# Shaping a minibinder against a Bacteroidales polyketide cyclase

The target is a Bacteroidales protein annotated as "polyketide cyclase / dehydrase and lipid transport", or possibly one domain of it.

Target sequence: MTAHYTSKHGQVAKRPEELYMAFTDLRNFARMVPAGKVQAEIQADFDNLTAVVQGFRIGVRVDERQPYRLIRLGSSESPVEFVGVLHFEPSPIPGRTDFWIDLDANLNFMMKTMLGNKVQEAIDKMVDGLVDASEGRMPNVPEEFRK

The binder is a 94-residue miniprotein, starting from this sequence: DDDNLFTKKDILEFLERFYEAFERNGGKMSKDDFRAFLFLLVLMLPISGDEELLDEFKEVLDEVGGDPSAEEFKKVIEKLMKILEEREKEEEQQ

Computed backbone of the complex, before any changes:
Amino acid sequence: MTAHYTSKHGQVAKRPEELYMAFTDLRNFARMVPAGKVQAEIQADFDNLTAVVQGFRIGVRVDERQPYRLIRLGSSESPVEFVGVLHFEPSPIPGRTDFWIDLDANLNFMMKTMLGNKVQEAIDKMVDGLVDASEGRMPNVPEEFRK
Amino acid sequence: DDDNLFTKKDILEFLERFYEAFERNGGKMSKDDFRAFLFLLVLMLPISGDEELLDEFKEVLDEVGGDPSAEEFKKVIEKLMKILEEREKEEEQQ
Repeated sequence: MTAHYTSKHGQVAKRPEELYMAFTDLRNFARMVPAGKVQAEIQADFDNLTAVVQGFRIGVRVDERQPYRLIRLGSSESPVEFVGVLHFEPSPIPGRTDFWIDLDANLNFMMKTMLGNKVQEAIDKMVDGLVDASEGRMPNVPEEFRK
Repeated sequence: DDDNLFTKKDILEFLERFYEAFERNGGKMSKDDFRAFLFLLVLMLPISGDEELLDEFKEVLDEVGGDPSAEEFKKVIEKLMKILEEREKEEEQQ
């Protein structure tokens, strides 16, 4: 069974092509992971990211790129299979990106019920964090995600 | 910023909901469901920021073999909930 989530939209203070170029290289994701919350090695290249979290191996791979419009990310190694889609559309606000995340996770009904709203809250917080970073309110994020 | 995305109360609620669902299904759980549950639990614990709780949970989880019976799994869940409930009582009485 697949659970579907769509984040809030965020008006990110970067143009779509700039923001897309920051996300298209998965090495930039490795620098966004909060220190002290991942107890394992993280390795990434342009197309792949692998992390070990408390003995569980998580792998993410780029499955599709539509330049300046979207990036589709699939799980390559994970106890829970997922697909994430990052959307980059021109914002009504000039010079900004209308950014949002679609997430599909292979959760049975029991797991979806147990998680409640927590997955939705997490992806919404990720969008808010990106907006904050793009406006200079989050130190220690890669320059590609700031201003 | 993902600070405090999951609290101890959230983890307890997660365990309680899982236990209830497990019993409604006649005490049955597939191997894939067990792995997914452990993965989600293991992800929630570090995000809560309580490393001592993580260590206590790991000790209980290490007692479980790779293919636990429904009764063994039920006991594991009950132990984990008891740990959380006792820690909350101690913190409220401090």

The site combines a helical stretch of the target (M110 to M126), strand residues V53, F56 and I58, and loops bearing Q39, Q54, P79, V80 and N108. All structures and binding effects here are computed estimates, untested by experiment. Each candidate mutates the current lead, initially the starting binder, and is compared with it.

## Candidate 1

Against the target, the D2L, F6L, L43M form is predicted to perform about as well as the current lead, which stays. In helix 2, M43 sits more snugly against target I58 than leucine does. In the opening loop, L2 grazes target M126, but L6 gives up the phenylalanine's contact with target K118. Gains and losses may cancel.

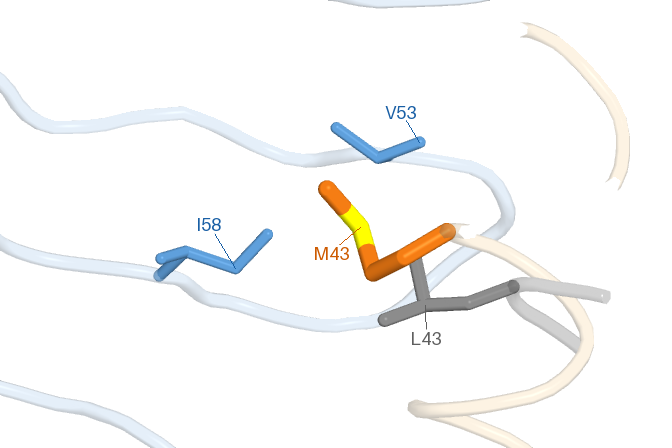
L43M beside target V53 and I58, with the old side chain gray, the new one orange and target residues blue. The close-ups each come from a single predicted structure, whose polar contacts are dashed; only those that persist from model to model count as bonds in the text.

## Candidate 2

For R17I, E51P and L54P, the computed result is roughly equivalent, so the lead stands. I17 in helix 1 still lies against target M114 but cannot make arginine's hydrogen bond to the target T113 backbone, suggesting that bond is dispensable. The helix 3 prolines replace residues that only skim the target.

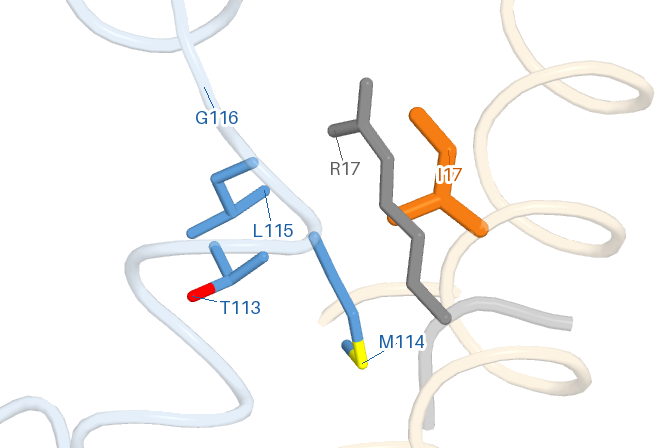
R17I near target T113, M114 and L115.

## Candidate 3

If you make F22V, F39E and L40P, predicted binding goes down, and the set is dropped. No reliable complex emerges. In the lead, F39 of helix 2 nestles among target F56, I58, P79 and V80, a nonpolar patch ill suited to glutamate. Proline could also disrupt that helix, while F22 has no lasting target contact.

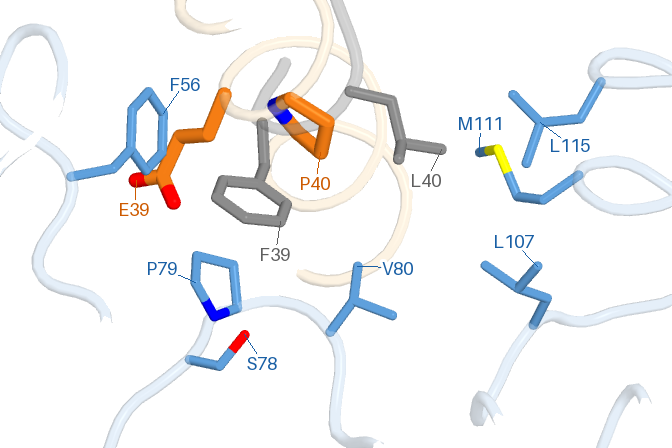
F39E and L40P laid onto the earlier design's pose, near target F56, P79, V80 and M111.

## Candidate 4

Together, V42S, P46A and E51K are predicted to strengthen binding, and this becomes the current lead. P46 in helix 2 only brushes target K37, whereas A46 forms a backbone-to-backbone hydrogen bond with target Q39. Alanine has the amide hydrogen that proline lacks, a plausible but unisolated cause. S42 keeps valine's contacts with target Q54 and F56, and K51 remains peripheral.

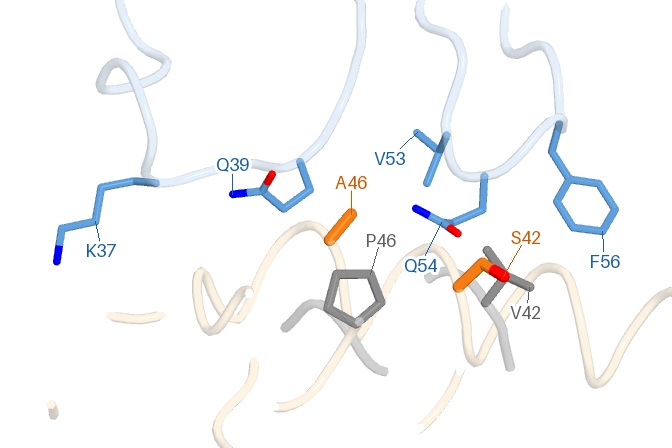
V42S and P46A near target K37, Q39, Q54 and F56.

## Candidate 5

The F39R form is predicted to perform far worse than the current lead and is rejected. Its placement on the target becomes uncertain. This single mutation isolates position 39: a flexible, charged side chain apparently cannot replace the ring against target F56, I58, P79 and V80.

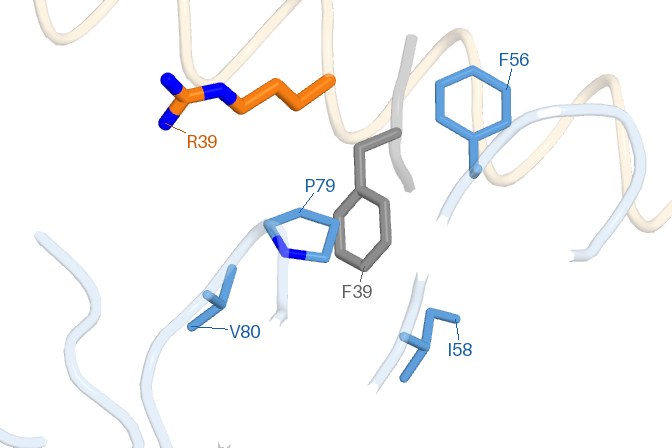
F39R with target F56, I58, P79 and V80.

## Candidate 6

With N4E, D33M and A46Q, the computed result is worse, and the lead is retained. All three sites touch the target in the lead: N4 through a backbone hydrogen bond to K125, D33 against M110, and A46 at Q39. Without a trustworthy model of the new complex, the loss cannot be assigned.

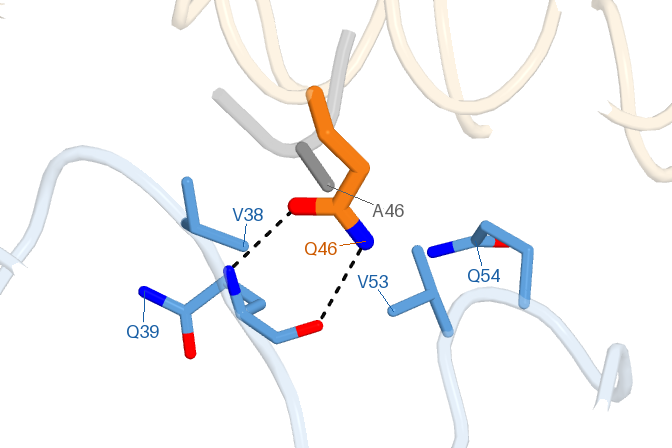
A46Q near target V38, Q39, V53 and Q54.

## Candidate 7

Make E13P, R24D and L54F, and expected binding falls, so none is kept. P13 removes a salt bridge to target K118 and probably strains helix 1. D24 loses a faint contact with target T113, and F54 touches target Q54 alone, where leucine also reaches Q39.

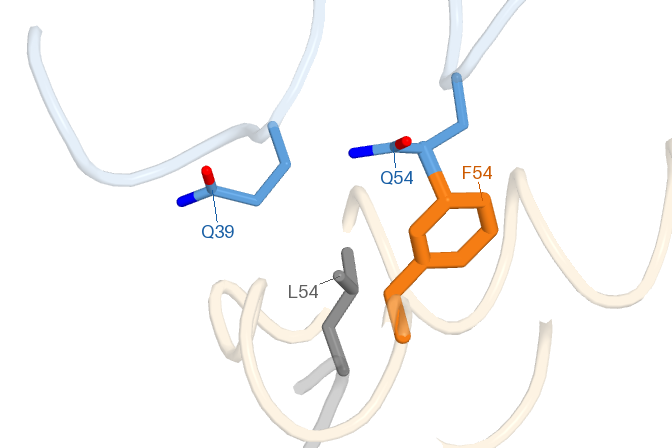
L54F beside target Q39 and Q54.

## Candidate 8

F18R, D33M and L43Q are predicted to weaken binding greatly and are discarded. The binder finds no dependable position. Arginine brings charge to where F18 meets target M110 and M114, and glutamine brings polarity near target V53 and I58. Both may be mismatches, and D33M is also present, as in candidate 6.

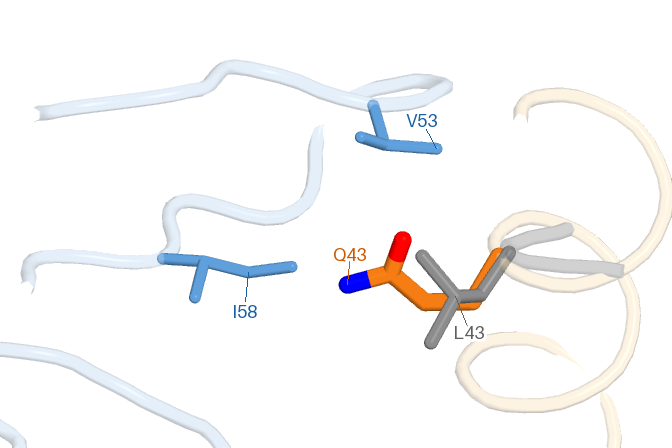
L43Q laid onto the earlier design's pose, near target V53 and I58.

## Candidate 9

The R17K, R35Y, L38R form is predicted to outperform the current lead and replaces it. In helix 2, R35 hardly reaches target F56, while Y35 rests on both F56 and P79, surfaces that suit an aromatic ring. K17 keeps the contact with target M114 without arginine's close approach to the positive target K118. R38, like leucine, lies on target F56. Better packing and reduced repulsion may both contribute.

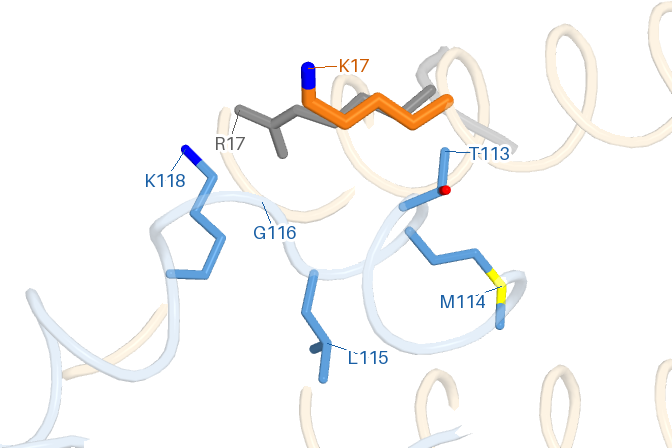
R17K near target T113, M114 and K118.

## Candidate 10

For L15I alone, the computed result is better, giving a new lead. Neither side chain at this helix 1 position contacts the target consistently, so the interface offers no explanation. An effect on the binder's internal packing is possible.

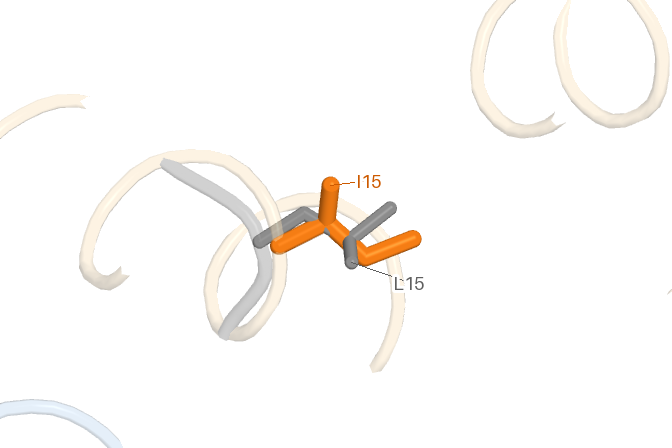
L15I, with no target residue close enough to draw.

## Candidate 11

If you introduce N4Y, F18I and L43M, predicted binding declines, and the lead is unchanged. I18 keeps phenylalanine's partners, target M110 and M114, while Y4, like asparagine, just skims target K125. M43 actually fits closer to target V53 and I58. These contacts do not explain the decline.

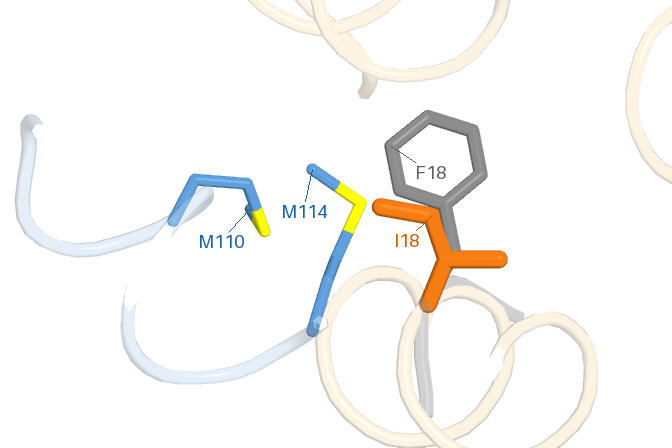
F18I against target M110 and M114.

## Candidate 12

E13R, F14L and F37A are predicted to weaken binding and are set aside. R13 forfeits the salt bridge with target K118, as expected from reversing the charge. Next to it in helix 1, L14 touches only target M114, where phenylalanine also spans L115. A37 still reaches target M114. Either loss could matter.

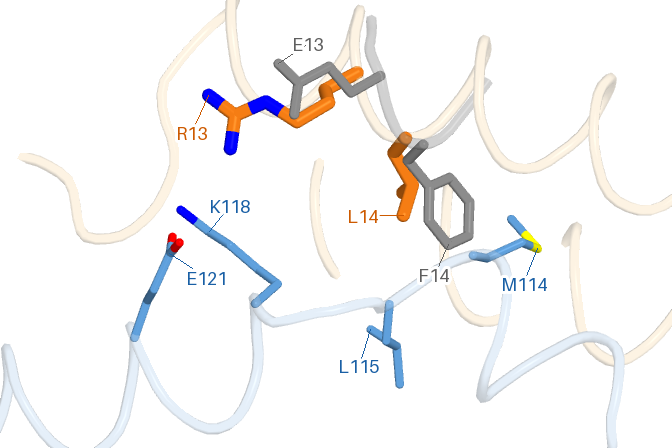
F14L and E13R near target M114, L115 and K118.

## Candidate 13

Against the target, the A36L, S48N form is expected to do better than the current lead, and it takes over. In helix 2, A36 touches target M111, while the longer leucine also reaches P79, plausibly filling space between two nonpolar surfaces. N48 gains a glancing contact with target K37. Elsewhere, binder D33 now hydrogen-bonds to target N108, though binder F37 and L40 lose contacts.

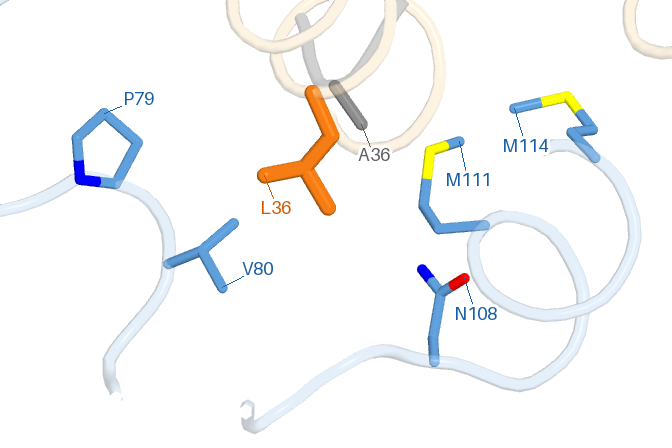
A36L among target P79, V80, M111 and M114.

## Candidate 14

With L5P, D33G and L40M, the computed result is far worse, so the lead holds. L5 in the opening loop covers target A122, K125 and M126, but proline only grazes the first two. G33 loses both the hydrogen bond to target N108 and contact with M110. Although M40 adds target L115, binder Y35 and L36 slip off target P79.

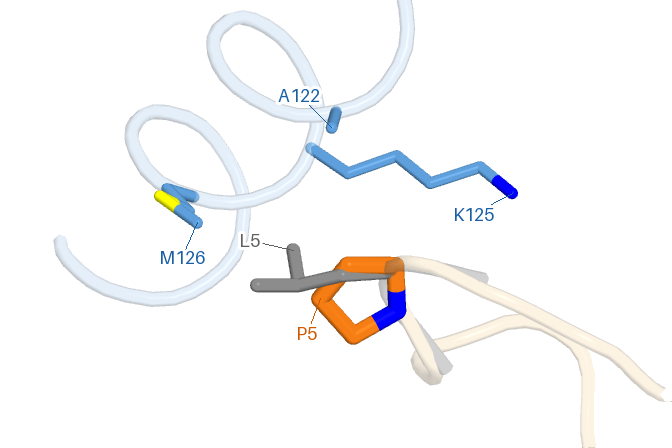
L5P beside target A122, K125 and M126.

## Candidate 15

Make L5Q, L36I and A46E, and predicted binding drops sharply, ruling this set out. The binder shifts on the target. I36 gains target V80 and M114, and E46 hydrogen-bonds to target Q54. However, polar Q5 leaves leucine's patch, and its neighbors N4 and F6 lose contacts too. The new contacts seem unable to offset releasing this loop.

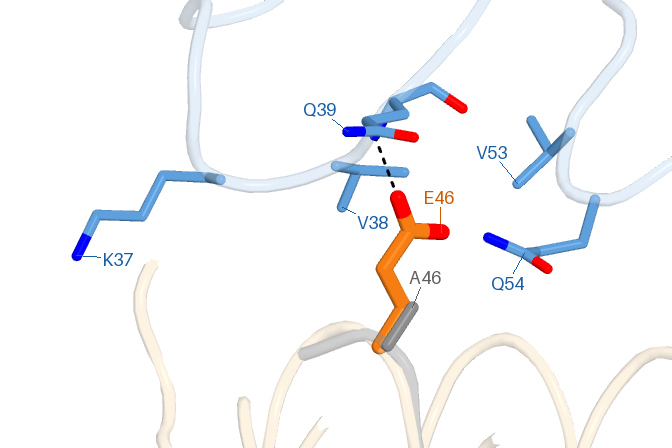
A46E near target V38, Q39 and Q54, with the old binder laid onto the new pose.

## Candidate 16

A21L, F39I and K58E are predicted to weaken binding and are not adopted. I39 retains target F56 and P79 but misses I58 and V80, suggesting that this position needs reach as well as hydrophobicity. L21 adds target T113, and E58 stays on target Q54. The bond from binder D33 to target N108 also disappears.

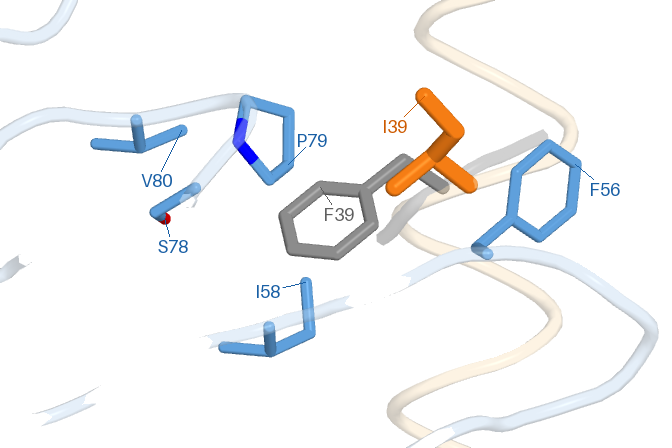
F39I with target F56, I58, P79 and V80.

## Candidate 17

The D67N form is predicted to perform roughly on a par with the current lead, which remains. This loop position makes no stable target contact either way, consistent with its charge mattering little.

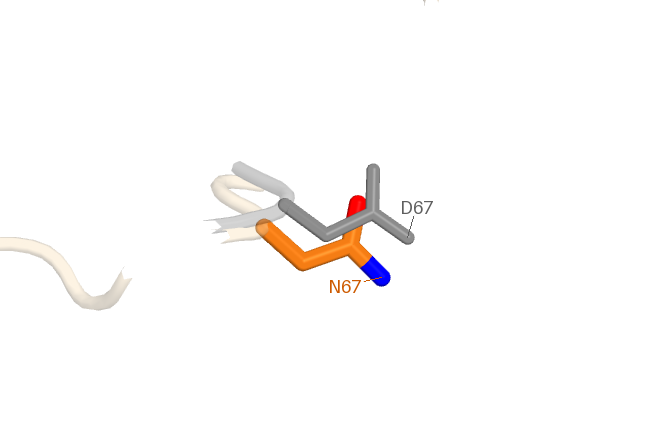
D67N, with no target residue near enough to draw.

## Candidate 18

For F18G, D33N and I77F, the computed result is better, and all three are kept. N33 preserves the hydrogen bond to target N108 and extends its contacts from M110 to M111; a neutral amide may suit these methionines better than a carboxylate. G18 gives up most of phenylalanine's contacts, but binder M29 and F37 now meet target M110 and M114, respectively, perhaps using the freed space. F77 in helix 4 has no steady contact. No mutation can be credited alone.

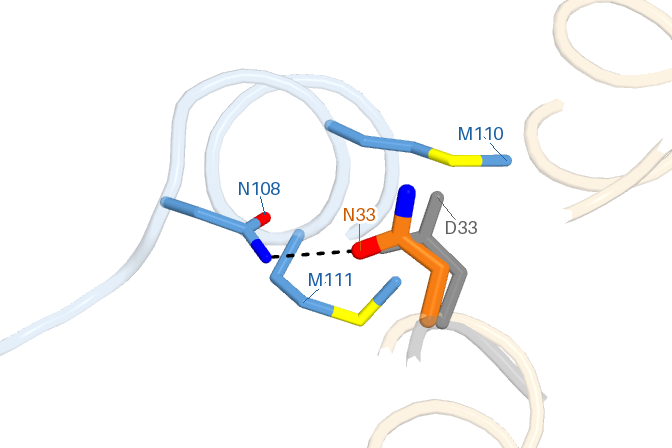
D33N beside target N108, M110 and M111.

## The resulting binder

Candidate 18 is the best design overall, with a confidently modeled interface and far better predicted binding than the start. It carries L15I, R17K, F18G, D33N, R35Y, A36L, L38R, V42S, P46A, S48N, E51K and I77F.

Final sequence: DDDNLFTKKDILEFIEKGYEAFERNGGKMSKDNFYLFRFLLSLMLAINGDKELLDEFKEVLDEVGGDPSAEEFKKVFEKLMKILEEREKEEEQQ

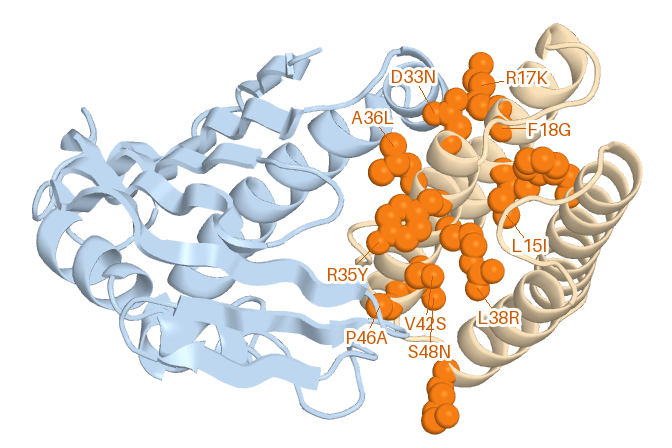
The final complex, with the target pale blue, the binder pale orange and side chains that differ from the start as orange spheres.

## What this target wants

The predictions favor nonpolar coverage from helix 2. The clearest case is binder F39, whose ring spans target F56, I58, P79 and V80. Around it, they favor aromatic Y35 over target F56 and P79, and L36 between target P79 and M111. Binder F14 covers target M114 and L115, and L5 holds the opening loop against target A122, K125 and M126.

The favored polar features are acidic residues at binder positions 10 and 13 facing target K118, asparagine at 33 bonding to target N108, and alanine at 46 pairing its backbone with target Q39. Most of these preferences are inferred from grouped mutations or retained contacts.

The predictions argue against charge or a smaller side chain at binder position 39, proline or glutamine at 5, losing the acid at 13, and methionine or glycine at 33. Extra contact alone is no guarantee: L43M fits more closely, yet neither candidate carrying it improves predicted binding.